Mutating a minibinder against HupD

The target was the bacterial hydrogenase expression/formation protein HupD: MRVVILGIGNILMSDEGIGVHAVEALQQRFLLPDNVEVVDGGTTGMELLPDLQGAHDLIVIDAVRVGAAPGSVVRLEGEEVPAFFKTKLSPHQVGLCDVLAALRFSGGAPERVVLIGVQPVSLEMAMELSPDVAAKMDRVLELVTEELAAIGSPARARV

The starting design was a 65-residue minibinder: SDEEEDELYTFILYSLFNAARDRYKASGNKDPAARKMMEEIAEAMKEFFKENGLDPDWFRDRFIN

Folding the sequences together gives this model.
Amino acid sequence: MRVVILGIGNILMSDEGIGVHAVEALQQRFLLPDNVEVVDGGTTGMELLPDLQGAHDLIVIDAVRVGAAPGSVVRLEGEEVPAFFKTKLSPHQVGLCDVLAALRFSGGAPERVVLIGVQPVSLEMAMELSPDVAAKMDRVLELVTEELAAIGSPARARV
Amino acid sequence: SDEEEDELYTFILYSLFNAARDRYKASGNKDPAARKMMEEIAEAMKEFFKENGLDPDWFRDRFIN
Repeated sequence: MRVVILGIGNILMSDEGIGVHAVEALQQRFLLPDNVEVVDGGTTGMELLPDLQGAHDLIVIDAVRVGAAPGSVVRLEGEEVPAFFKTKLSPHQVGLCDVLAALRFSGGAPERVVLIGVQPVSLEMAMELSPDVAAKMDRVLELVTEELAAIGSPARARV
Repeated sequence: SDEEEDELYTFILYSLFNAARDRYKASGNKDPAARKMMEEIAEAMKEFFKENGLDPDWFRDRFIN
């Protein structure tokens, strides 16, 4: 079954780019099964529809504002994901919601959606993650690889 | 106006950044020249904002959000 790992956010705005940085790091550090596709979604909206259509599992990585301590890593799934989006949407998260709604209406929507989110520390104009968020990369990748193992599509660390 | 000029320069630089980023993505994140171009444009944008008193929220509100 097709699995999509989607990194979203703006890489030019420090911690807002964590999702894009994480999918790059995932590809650099792991070999993924043939059924697992990594998508650098950036800040695109409806242009993601072809990338997401027909995915059985969708794992989203993004910066999130959950009112927790800066640098917090959260995992949301199922109905938790729409509830979060209702309170903490950015434009690129609005676009993702629109694509998912379109797919539920037209067919091909993912059966499972998981959001792995990081509370940003820095929103300065920089390509670099803040030190605190950069230190959370290993935890983010651990959550992604645990999710992959749980759905029967385990990643293997590169040698 | 000064704001219109700032918006135009930001649009141009951001467009160049995104073009370099698209080239980088097309290479499977393996094009060092495209990566270097992204970094140089990002630094140019940072300096432009500093010199003109523009803040990241102004950029996010007009070009990202």

The site was formed mostly by target loops. Their nonpolar residues I11, L12, M13, M125 and M127 met side chains from the binder's three helices, including F17, M45 and F59. Nearby, the acidic target residues E24, in a helix, and D40, in a strand, faced the end of the binder's first helix and the loop after it.

All structures and outcomes here were computed, and none was confirmed by experiment. Each round made one mutation in the binder and compared the result with the current lead, the best design up to that point.

The first round tried E39K in helix 2, and the prediction was essentially unchanged. Glutamate and lysine both rested against target M127. Since reversing the charge mattered so little, the contact probably relied on the carbon stem that the two side chains share.

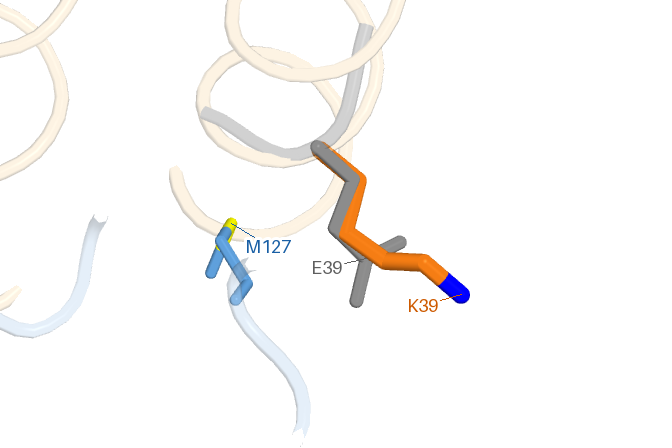
E39K beside target M127, with the old side chain in gray, the new one in orange and target residues in blue. The close-ups each come from a single predicted structure, whose polar contacts are dashed; only those that persist from model to model count as bonds in the text.

F17I, in helix 1, was predicted to bind much more weakly. The phenylalanine had reached target I11, L12 and M127, whereas isoleucine touched only L12. Binder M45 also lost its contact with L12. A smaller, branched side chain apparently could not cover the same surface as the ring, despite being hydrophobic too.

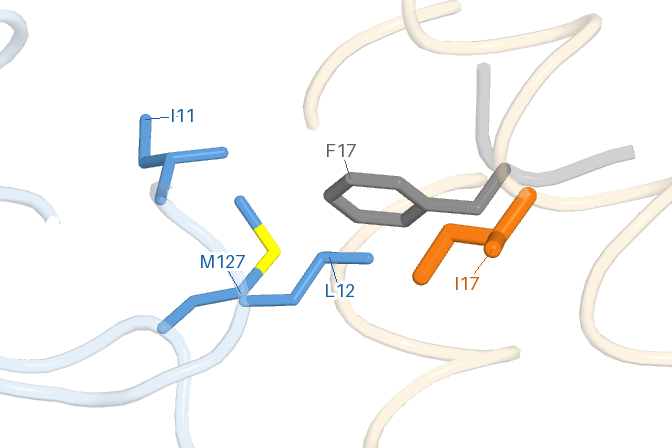
F17I with target I11, L12 and M127.

M45Q, in helix 2, came out behind in the prediction. Methionine had lain against target L12 and M125, and glutamine kept only M125. Elsewhere, binder N29 lost touch with target E24. Glutamine is close to methionine in length, but its polar amide was probably a poor match for these nonpolar neighbors.

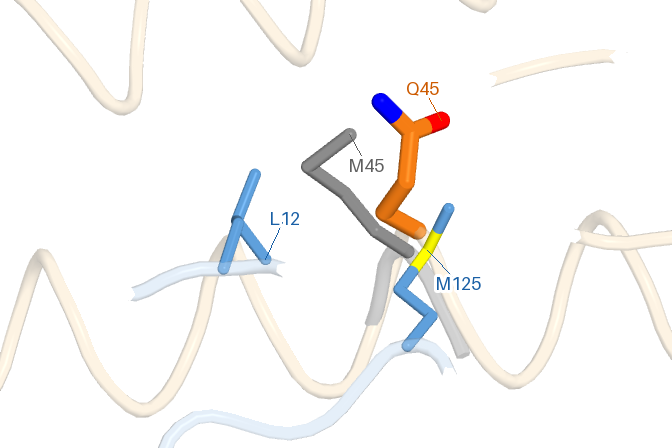
M45Q with target L12 and M125.

Next came R21N in helix 1, which the calculation favored. Arginine had formed a salt bridge with target D40, while asparagine merely grazed target I11. The contacts did not explain the gain, though a long, charged side chain may have cost more to accommodate than its salt bridge repaid. The R21N design became the current lead.

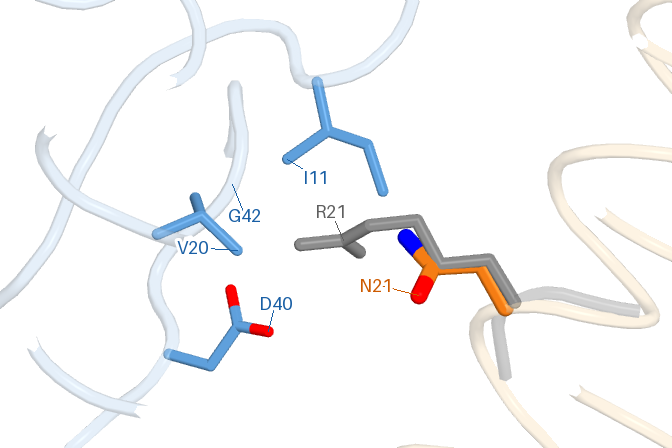
R21N with target I11, V20, D40 and G42.

K25I, also in helix 1, left predicted binding about where it was. Lysine and isoleucine each leaned on target D40, and binder I64 picked up a contact with target P91. The lysine's positive charge seemed to add little, even beside an aspartate. The lead kept K25.

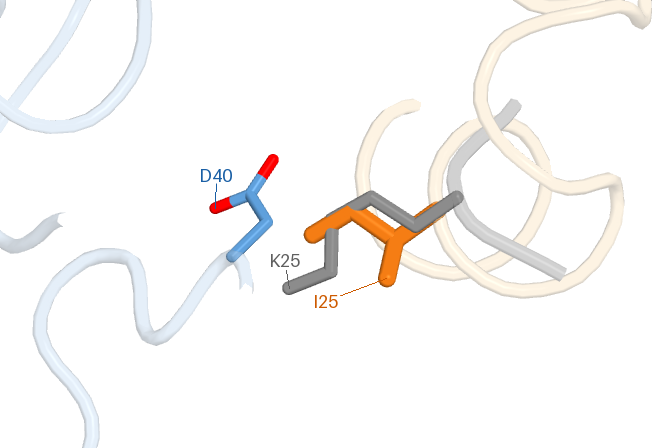
K25I next to target D40.

In helix 3, F59V was strongly disfavored by the calculation. Phenylalanine had bridged target L12, M13 and M125, but valine reached only M125. New contacts from binder P56 to target M125 and from binder I64 to target P91 did not compensate. The much smaller side chain likely left this hydrophobic patch underfilled.

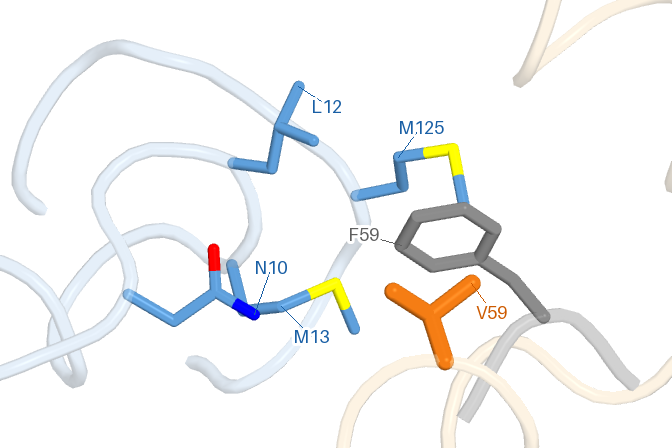
F59V with target N10, L12, M13 and M125.

F17L was expected to reduce affinity sharply. The model could not place this variant on the target with confidence, so nothing reliable could be said about the leucine's contacts. Together with F17I, the result suggested that the space among target I11, L12 and M127 called for the size and flat shape of a ring.

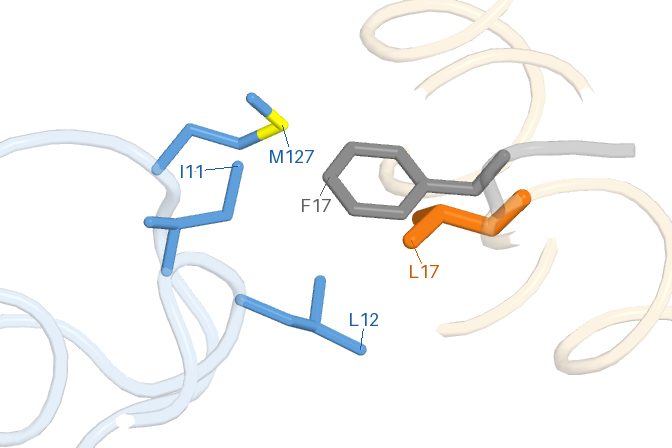
F17L with target I11, L12 and M127.

N29H, in the loop after helix 1, was predicted to strengthen binding. In the current lead, asparagine only brushed target E24. Histidine settled against E24 and D40 and formed hydrogen bonds to target Q27 and D40, while binder R35 gained a salt bridge with E24. The imidazole ring offers both a broad face and hydrogen-bonding nitrogens, which plausibly suited this polar patch. N29H joined R21N in the lead.

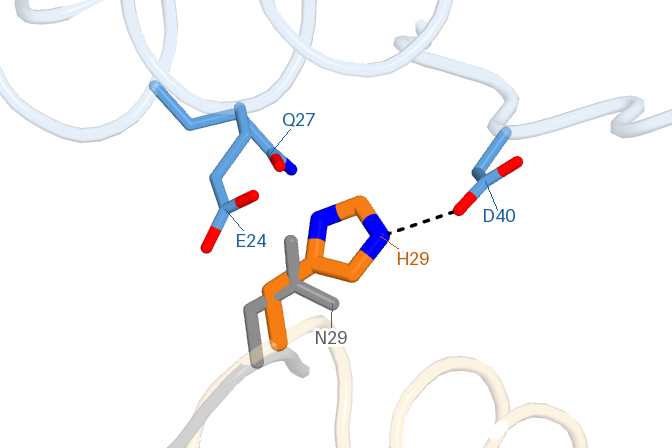
N29H with target E24, Q27 and D40.

The following round tested N21I, which came out level with the current lead in the prediction. Isoleucine made fuller contact with target I11 than asparagine had, and binder R60 gained a contact with target M13. With polar and nonpolar replacements faring alike, the earlier gain at position 21 probably came from removing arginine. N21 stayed.

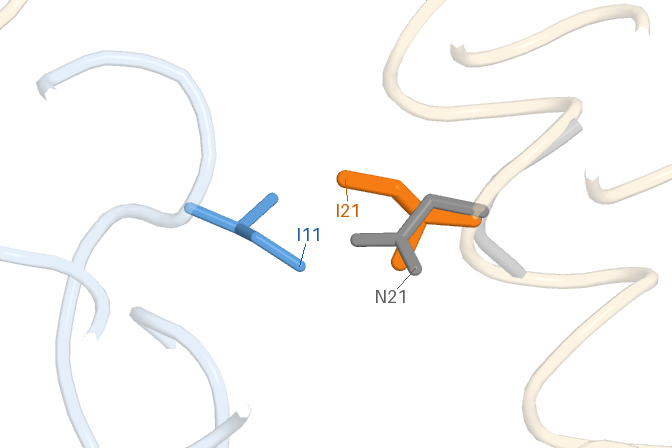
N21I beside target I11.

F59I was predicted to weaken binding. Of the phenylalanine's partners, target L12, M13 and M125, isoleucine retained only M125. Binder M45 also lost L12 and M125, and binder P56 traded target E124 for M125. The ring thus seemed to support its neighbors' packing as well as making contacts of its own.

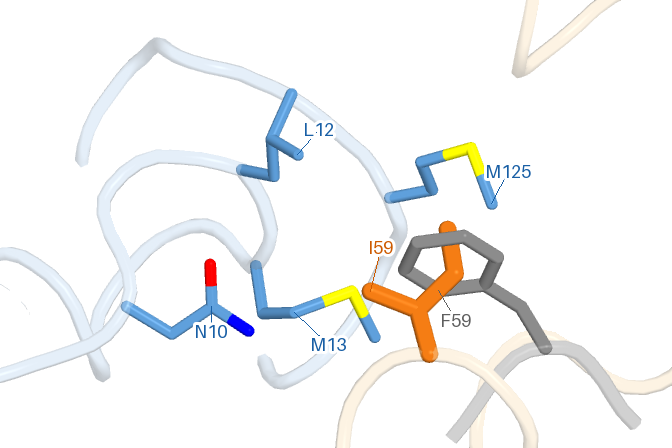
F59I with target N10, L12, M13 and M125.

The calculation disfavored R60N, in helix 3. Arginine had donated a hydrogen bond to the backbone of target L123, whereas asparagine made only glancing contact with target M13. Asparagine can donate hydrogen bonds too, but it was probably too short to reach. The same substitution had been favored at position 21, a reminder that a mutation's effect depends on its surroundings.

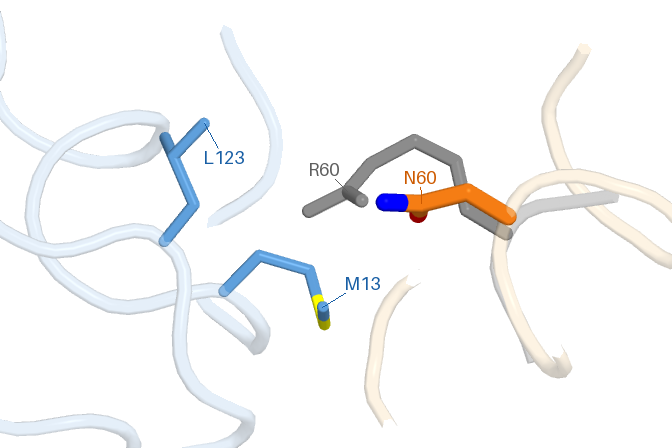
R60N with target M13 and L123.

E43D, in helix 2, made no appreciable difference to predicted affinity. Glutamate had sat near the like charge of target E128, and the shorter aspartate had no consistent contact with the target. Any repulsion relieved was presumably minor, and the lead kept E43.

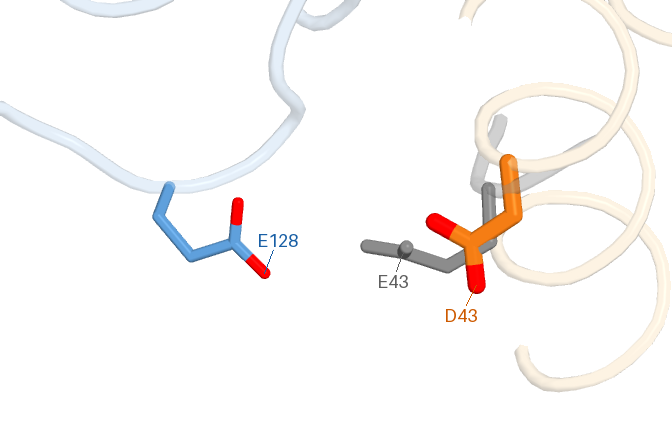
E43D near target E128.

With F59L, the design was predicted to bind more weakly. Leucine held on to target M13 but gave up L12 and M125. Binder M45 again lost both of those residues, and binder P56 exchanged target E124 for M13 and M125. Like valine and isoleucine, leucine covered only part of the patch, which pointed to the breadth of the ring as the feature that mattered.

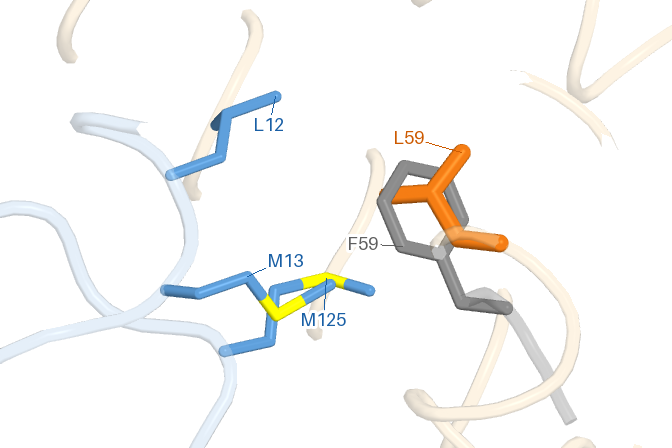
F59L with target L12, M13 and M125.

M45V came out far behind in the prediction. Valine stayed against target M125 but lost L12, and binder P56 lost its contact with target E124. Glutamine had offered length without nonpolar character, and valine offered the reverse, so the position appeared to need both. Valine's low helix propensity may have added to the penalty.

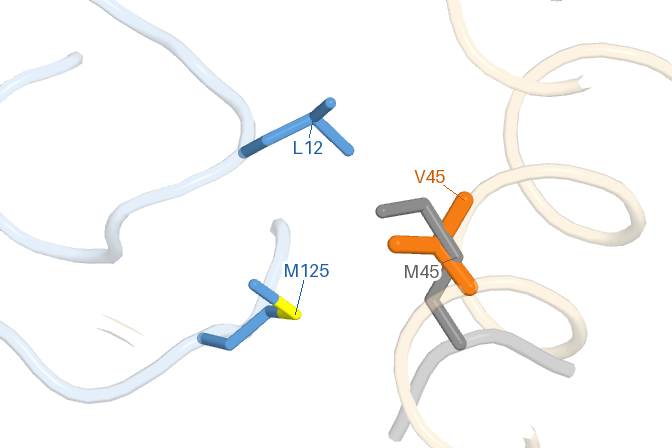
M45V with target L12 and M125.

P56S, in helix 3, was expected to enhance affinity. Proline had simply rested on target E124. Serine preserved that contact and added hydrogen bonds to E124 and to the backbone of target M125, although the salt bridge between binder R35 and target E24 disappeared. Proline has no hydrogen bond donor, so serine probably gained by engaging polar groups that proline could not. P56S was carried forward with R21N and N29H.

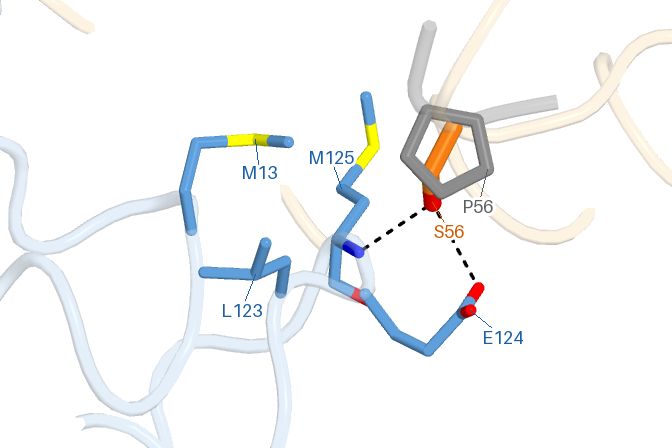
P56S with target M13, L123, E124 and M125.

For F49V, in helix 2, the calculation showed no real preference. Phenylalanine had lain against target M125, which valine scarcely reached. Unlike the rings at positions 17 and 59, this one had a single partner and seemed to be peripheral. The lead retained F49.

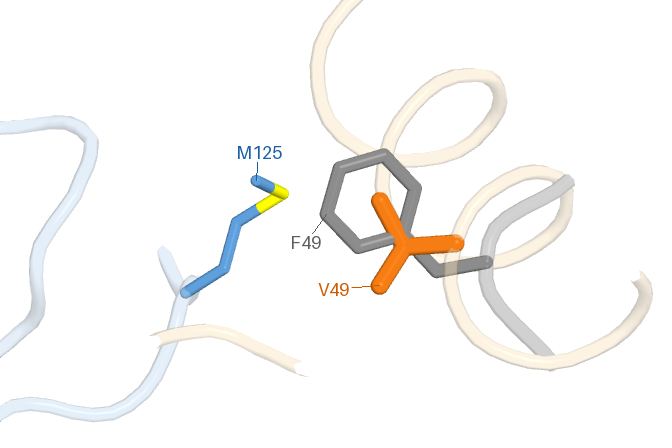
F49V beside target M125.

I64L, in helix 3, was predicted to bind about as tightly as the current lead. Both isomers contacted target M13, suggesting that the placement of the branch mattered little here. I64 remained.

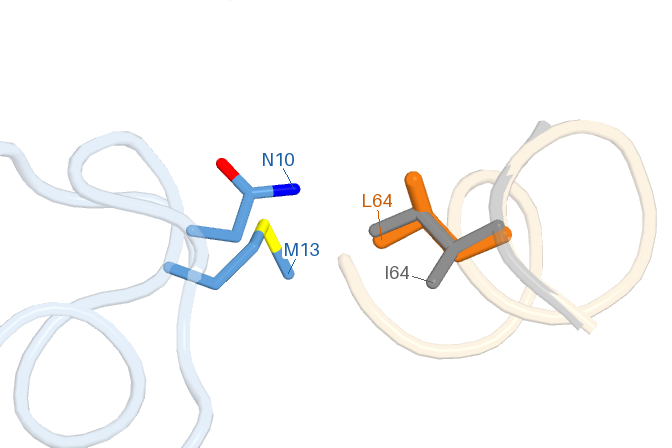
I64L with target N10 and M13.

D57A, in the same helix, was neutral in the prediction. Neither aspartate nor alanine made a lasting contact with the target, which likely explained the indifference. The mutation was not adopted.

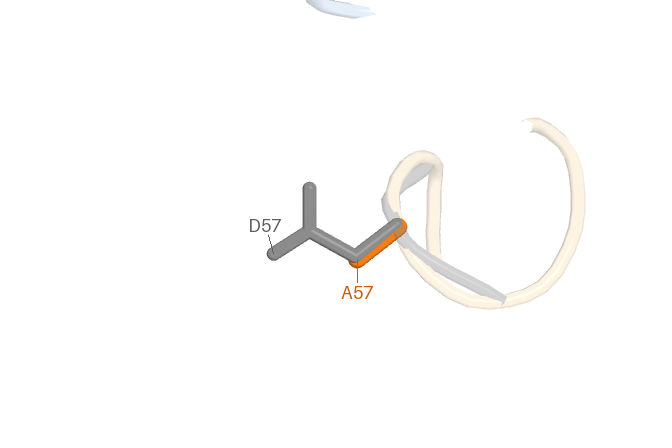
D57A, with no target residue close enough to be drawn.

The best design overall carried R21N, N29H and P56S. It came out far ahead of the starting design in the prediction, and its interface was modelled with confidence.

Its sequence was: SDEEEDELYTFILYSLFNAANDRYKASGHKDPAARKMMEEIAEAMKEFFKENGLDSDWFRDRFIN

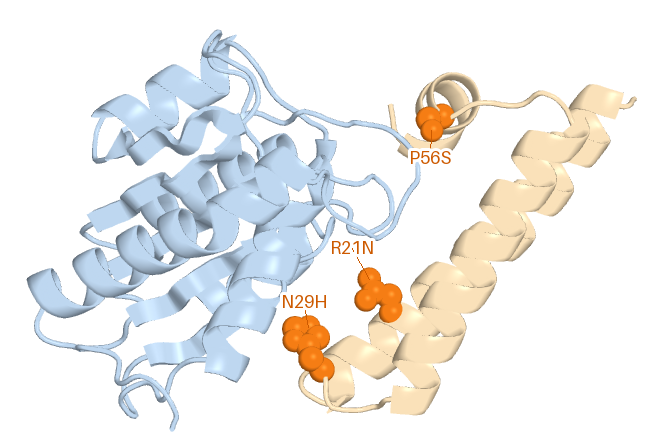
The whole final complex, with the target in pale blue, the binder in pale orange and the side chains that differ from the start as orange spheres.

For this site on HupD, the predictions favored a hydrophobic core of large side chains that each span several target residues. Binder F17 covered target I11, L12 and M127, binder F59 covered L12, M13 and M125, and binder M45 linked L12 with M125. Phenylalanine was the preferred choice at 17 and 59, and long, nonpolar methionine at 45.

Around that core, the predictions favored well-placed hydrogen bond donors: histidine at binder position 29 for target D40, with its ring against E24; serine at 56 for E124 and the M125 backbone; and arginine at 60 for the L123 backbone. Binder Y14 and Y24 also formed hydrogen bonds, to target N10 and E24 respectively, but were never varied. Position 21 did better with an uncharged side chain shorter than arginine, while binder positions 25, 39, 43, 49, 57 and 64 tolerated the one substitution tried at each.

The changes to avoid, according to the predictions, were smaller aliphatic side chains in place of F17 or F59, a polar or short one in place of M45, and shortening R60 to asparagine. A salt bridge was not in itself a reason to keep a residue, since designs came out ahead in the calculation even after losing one to target D40 or E24.